A binder for this site on the ricin B lectin domain-containing protein from Trichoderma must complement a chemically mixed surface. Strands and loops place aliphatic and aromatic side chains beside lysines, serines and exposed backbone groups. The problem is to cover nonpolar surface without depriving polar groups of their hydrogen-bonding partners.

Target sequence: MSFNEGTYYISTNLSNAKAIDLEASEPTGRIIEYKTHGGKNQQWRLVRITHEEFSIQSVASSTYITAPNGDDMTARGSKLAPECNSVARWKIVKASSKGETYFVHNVAYPNKVLDVSGSNQADLTPILVYAYHGGSNQQFTFKQV

Starting minibinder, 66 residues: GLSEERIEELVEFFAEVFKDEADFFNEAVEILVKKYEELGFDDKLTETEYMLIAIRAWKKVRDEED

Backbone model:
Amino acid sequence: MSFNEGTYYISTNLSNAKAIDLEASEPTGRIIEYKTHGGKNQQWRLVRITHEEFSIQSVASSTYITAPNGDDMTARGSKLAPECNSVARWKIVKASSKGETYFVHNVAYPNKVLDVSGSNQADLTPILVYAYHGGSNQQFTFKQV
Amino acid sequence: GLSEERIEELVEFFAEVFKDEADFFNEAVEILVKKYEELGFDDKLTETEYMLIAIRAWKKVRDEED
């Protein structure tokens, strides 16, 4: 079951599922969780860049989910070309043999995944690129638009 | 770090291990670390290498299962 290219809603795997959202549709804005409304800033185009590596592009801004460098752990939109920048490429890894949740590992930092900060379920909670530990706050579901 | 050929050898090895021994990716990662040490492989792996091998081996098994 390889992932197919396409446009997806991406949802958190906590008690109250929220959408992965580009804050205010700003091209370089934070990646956050927010109540699901289906707007373009909650729609993500997955494109295969290399074998099992994807870019995740906002339909709203055409920018890519990108891991930060330095001390800030918050994922952001970026214009960096994913073909040339491994920080903007992701490997999507099934969490269990039978489930439908996935870890989203960064290619530049394979030990790090998308992570709901502090397992918070409030709107505007930032999505981090954080050390893998396998918890529910690091697991996401993908539904084709 | 290891050569790509050596990495692929380890990926093939651990894909066979994961087939029957792991239902969760967390388990697969733990199994890889433990068996690598137990089997006395000469090459020292970084955390990045452990994770890359685990990801590739796991996807090889799970993508085949569809």

Every structure and binding outcome here comes from computation, not experiment. Each mutant is made from, and compared with, the best design so far, called the working design.

## Mutant 1: T48N

As long as T48N is included, the binder is predicted to outbind the starting design. Thr48, in binder helix 3, rests against target Pro110. Asparagine keeps this contact and adds a hydrogen bond to the backbone of target Asn111, probably because its amide reaches farther than the threonine hydroxyl. Binder Asp66 meanwhile loses its hydrogen bond to target Met1. T48N is carried forward.

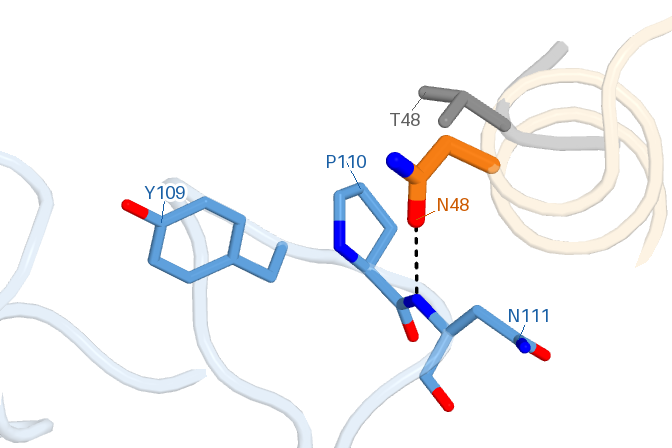
T48N beside target Tyr109, Pro110 and Asn111, with the old side chain gray, the new one orange and target residues blue. These views use one predicted model apiece and draw its polar contacts as dashes; the text goes by what most predictions agree on, which may be fewer bonds.

## Mutant 2: D23T

With D23T, the binder likely ranks alongside the working design. This loop residue forms a backbone-to-backbone hydrogen bond with target Ser97, which threonine preserves, as expected for a main-chain interaction. An added bond from binder Asn26 to target Tyr132 brings no evident benefit, and Asp23 stays.

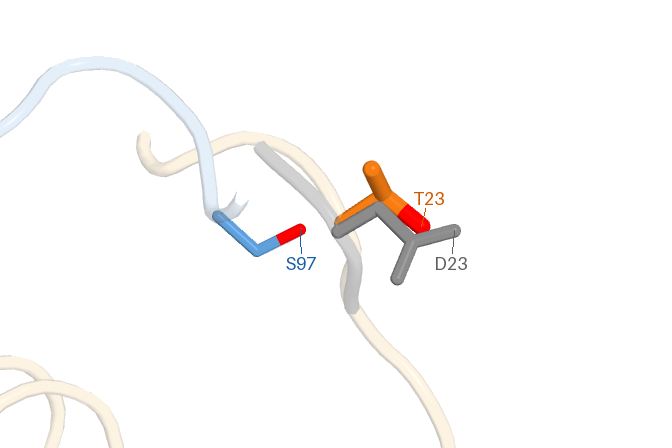
D23T beside target Ser97.

## Mutant 3: M51W and D66I

Due to M51W and D66I together, the predicted interaction is severely undermined. Met51, in helix 3, lies against target His105, Pro110, Asn111 and Tyr132, while the binder's terminal Asp66 touches target Met1. The mutant cannot be placed reliably on the target. Tryptophan may crowd the methionine site, but the two effects cannot be separated, and neither mutation is kept.

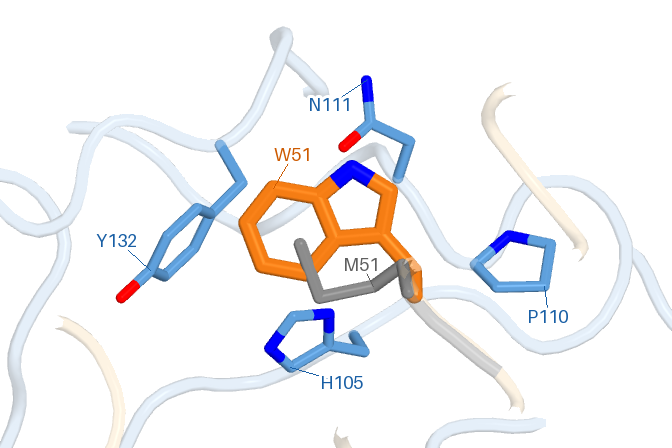
M51W laid onto the earlier design's pose, among target His105, Pro110, Asn111 and Tyr132.

## Mutant 4: F24N

For F24N, predicted binding holds steady. Phenylalanine and asparagine both contact target Ser96 from this binder loop, suggesting that the ring is dispensable. Binder Asp23 and Asn26 gain hydrogen bonds to the target, while binder Lys59 loses one to the backbone of target Ile92. The working design is unchanged.

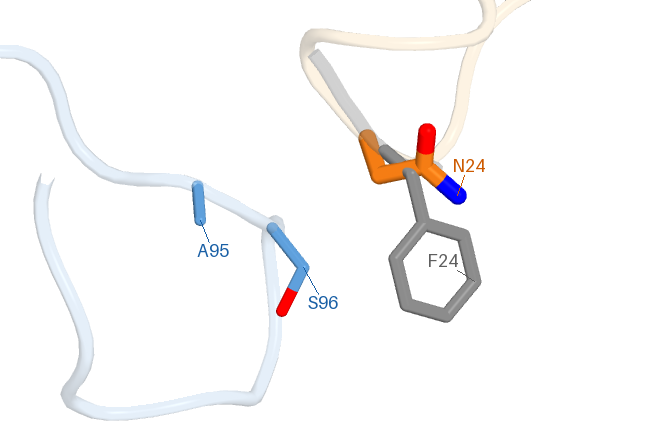
F24N beside target Ala95 and Ser96.

## Mutant 5: D66W

As long as it carries D66W, the binder is expected to fall far short of the working design. Asp66 contacts only target Met1, yet with tryptophan no dependable complex emerges. A large hydrophobic group may be unsuitable at this chain end, although the contacts do not explain so large a loss. Asp66 stays.

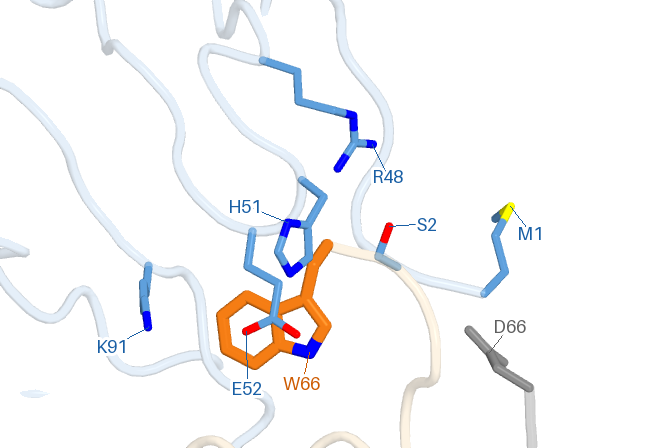
D66W laid onto the earlier design's pose, near target Met1, Ser2, Arg48, His51, Glu52 and Lys91.

## Mutant 6: M51H

With M51H, the binder likely ranks far below the working design. Methionine's fit among target His105, Pro110, Asn111 and Tyr132 gives way to an uncertain binding orientation. Histidine is more rigid and more polar, and presumably cannot follow this surface as a flexible thioether chain does. Met51 is retained.

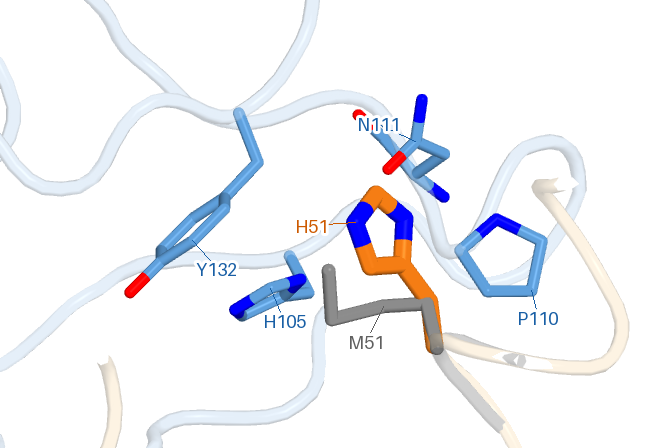
M51H laid onto the earlier design's pose, among target His105, Pro110, Asn111 and Tyr132.

## Mutant 7: F24E and K59Q

Due to F24E and K59Q, the modelled interaction is greatly reinforced. In the binder loop, Glu24 keeps the contact with target Ser96 and adds a hydrogen bond to it, a natural role for a carboxylate. In helix 3, Lys59 had contacted target Glu52 and bonded to the Ile92 backbone, whereas Gln59 only grazes target Met1, Ile92 and Val93. Binder Asp23 and Asn26 also gain hydrogen bonds to target Ser97 and Tyr132, respectively.

A better-seated loop may contribute, but similar neighboring bonds did not help F24N, and neither mutation can be credited alone. Both enter the working design.

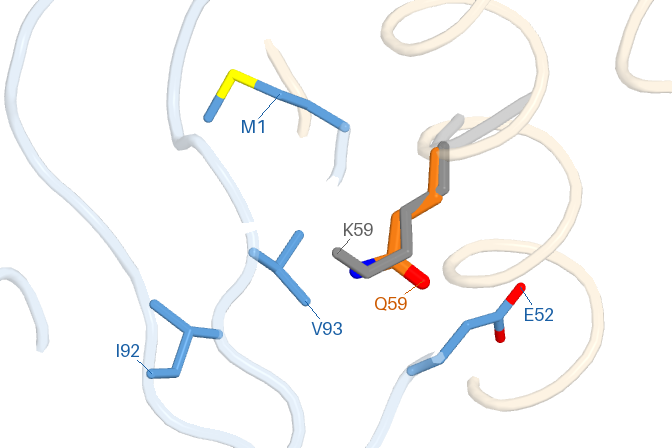
K59Q near target Met1, Glu52, Ile92 and Val93.

## Mutant 8: M51W and D66S

For M51W with D66S, predicted binding deteriorates. Trp51 meets the same target residues as methionine, and Ser66 settles against target Met1, which Asp66 now only brushes. However, binder Glu24 loses its hydrogen bond to target Ser96, and binder Asn48 loses its contact with target Tyr109 and its bond to Asn111. The bulky indole may shift the binder, though a contribution from serine cannot be excluded. Both mutations are dropped.

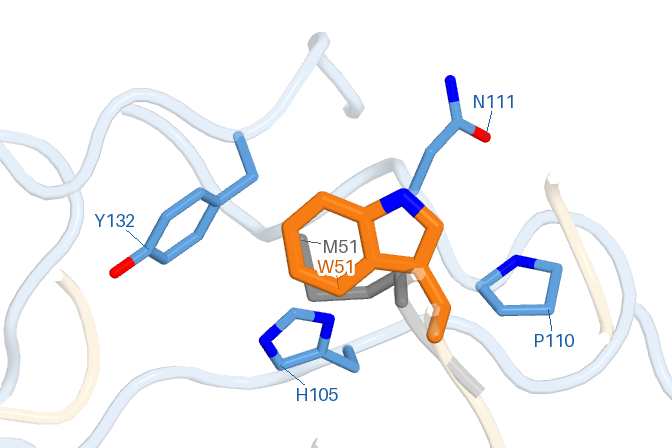
M51W among target His105, Pro110, Asn111 and Tyr132.

## Mutant 9: R62L

Provided R62L is included, the binder is predicted to outbind the working design. Arg62, in helix 3, contacts target Ser97, while leucine contacts both Ser97 and Lys94. A nonpolar side chain can plausibly lie along the lysine's hydrocarbon stem without bringing two positive charges together. Elsewhere, binder Phe25 gains contact with target His105, and binder Val29 with target Tyr132. R62L is carried forward.

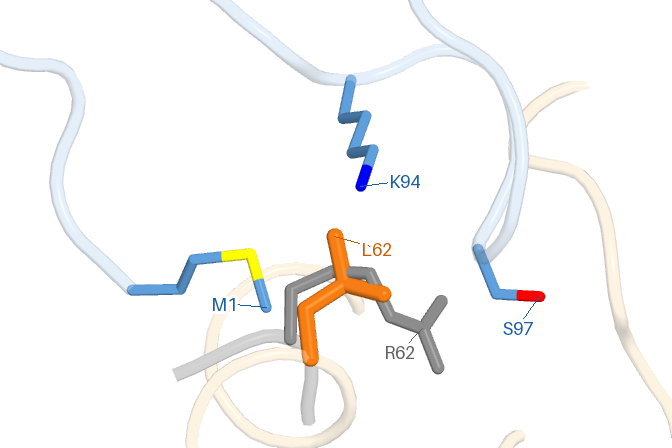
R62L near target Met1, Lys94 and Ser97.

## Mutant 10: M51F

With M51F, the binder likely ranks below the working design. Phenylalanine retains methionine's partners, but binder Val29 loses contact with target Tyr132. Every ring tried at position 51 has accompanied a loss, which suggests that shape and flexibility matter here as well as hydrophobicity. Met51 stays.

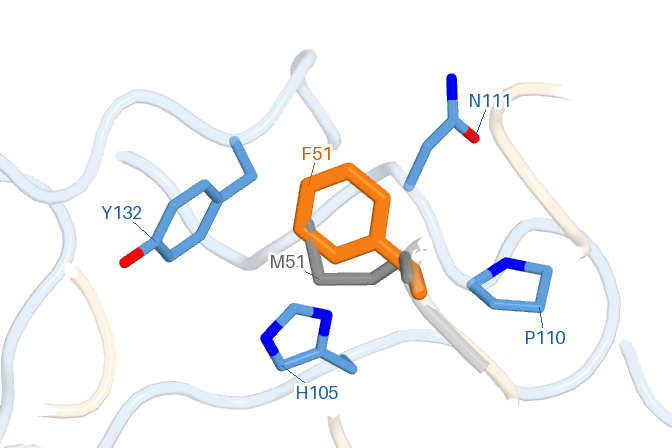
M51F among target His105, Pro110, Asn111 and Tyr132.

## Mutant 11: L52K

After L52K, the predicted interaction is essentially undisturbed. Leu52, in binder helix 3, only skims target Lys91 and Pro110, and lysine skims Pro110 alone. The position seems peripheral enough to tolerate a charge. The mutation is not adopted.

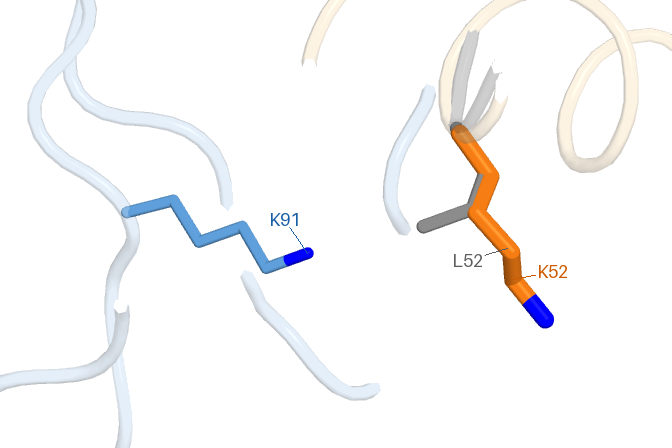
L52K near target Lys91.

## Mutant 12: F25Y and L62N

For F25Y with L62N, computed binding weakens. Phe25, in helix 2, nestles among target Val93, Ala95, Phe103, His105 and Tyr132. Tyrosine keeps these contacts and adds a hydrogen bond to His105, but binder Met51 loses its contact with that histidine. Binder Asn62 exchanges leucine's packing against target Lys94 and Ser97 for a hydrogen bond to Ser97.

The new bonds may not repay the lost packing and the cost of stripping water from polar groups. Either mutation could be responsible, and neither is kept.

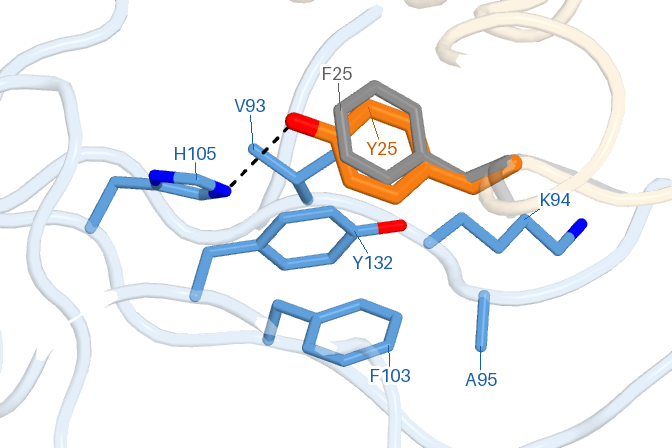
F25Y among target Val93, Lys94, Ala95, Phe103, His105 and Tyr132.

## Mutant 13: Q59R

When Q59R is included, the binder is expected to track the working design closely. Arginine replaces glutamine's glancing contacts with a salt bridge to target Glu52. The ion pair may offer little net gain because water already solvates both charges well. Gln59 remains.

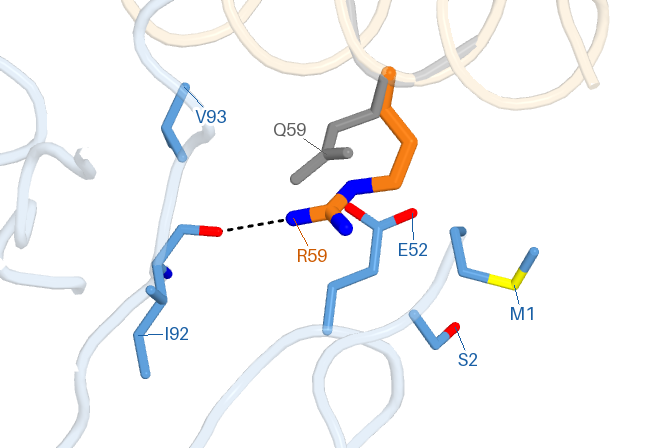
Q59R near target Met1, Ser2, Glu52, Ile92 and Val93.

## Mutant 14: E47Q

With E47Q, the binder likely ranks level with the working design. Glu47, in helix 3, touches and hydrogen-bonds to target Asn111. Glutamine keeps the contact without the bond, so neither that bond nor the charge appears essential. Glu47 stays.

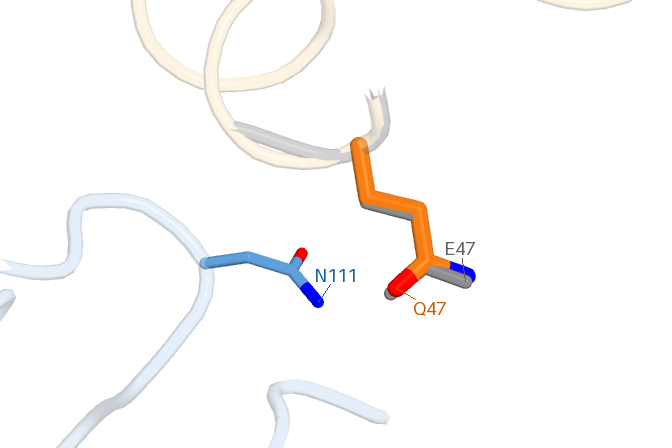
E47Q beside target Asn111.

## Mutant 15: F25N

Due to F25N, the modelled interaction is badly undermined. Phe25 covers the largely nonpolar patch around target Val93, Phe103 and Tyr132, and its backbone bonds to that of target Ala95. With asparagine, no reliable bound arrangement is found, probably because a small polar amide cannot replace the ring's packing. Phe25 is retained.

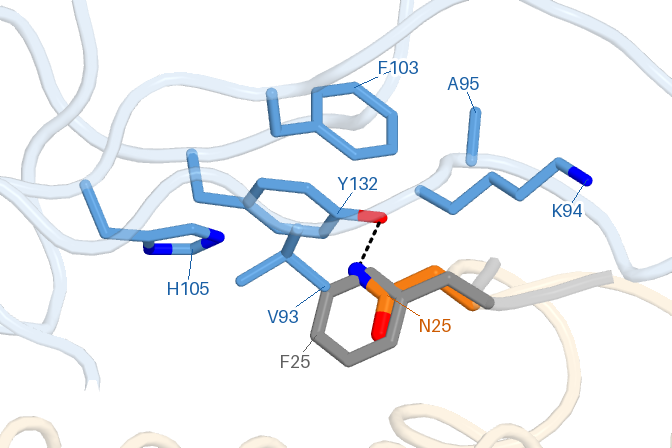
F25N laid onto the earlier design's pose, among target Val93, Lys94, Ala95, Phe103, His105 and Tyr132.

## Mutant 16: L62I

For L62I, predicted binding holds steady. Isoleucine lies against target Lys94 and Ser97 as leucine does, suggesting that aliphatic character matters more than the position of the branch. Leu62 stays.

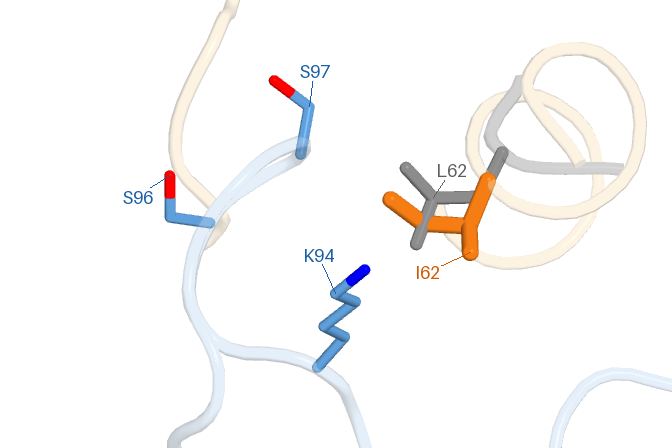
L62I near target Lys94, Ser96 and Ser97.

## What the target favors

The best design carries F24E, T48N, K59Q and R62L. Its interface is confidently modelled, and its predicted binding is far better than that of the starting design.

Final sequence: GLSEERIEELVEFFAEVFKDEADEFNEAVEILVKKYEELGFDDKLTENEYMLIAIRAWQKVLDEED

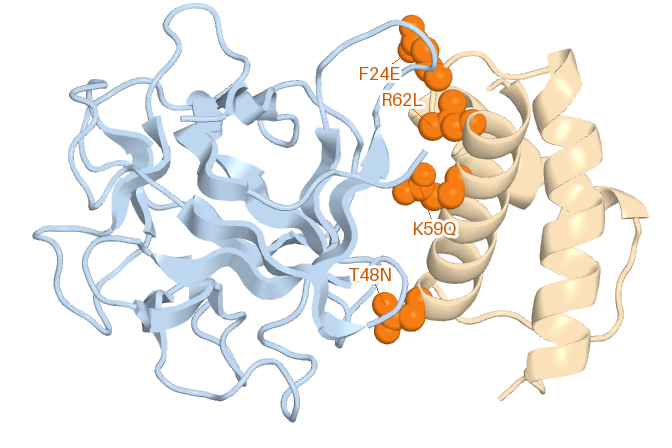
The final complex, with the target pale blue, the binder pale orange and the side chains that differ from the start as orange spheres.

The predictions favor two nonpolar anchors on the binder: phenylalanine at 25, over target Val93, Phe103 and Tyr132, and flexible methionine at 51, against target His105 and Pro110. Binder Ile55 and Trp58 also contact the target, though neither is varied here.

Around these anchors, the predictions favor asparagine at 48, bonding to the backbone of target Asn111, and leucine or isoleucine at 62, beside target Lys94. Binder Glu24 and Gln59 are favored as a pair, although neither is a prominent contact in the final model. Binder positions 23, 47 and 52 tolerate the substitutions tried, and a salt bridge from 59 adds no evident benefit.

The changes to avoid, on these predictions, are a ring at 51, a small polar residue at 25 and a bulky hydrophobic residue at 66. Exchanging nonpolar packing for extra hydrogen bonds also appears unfavorable.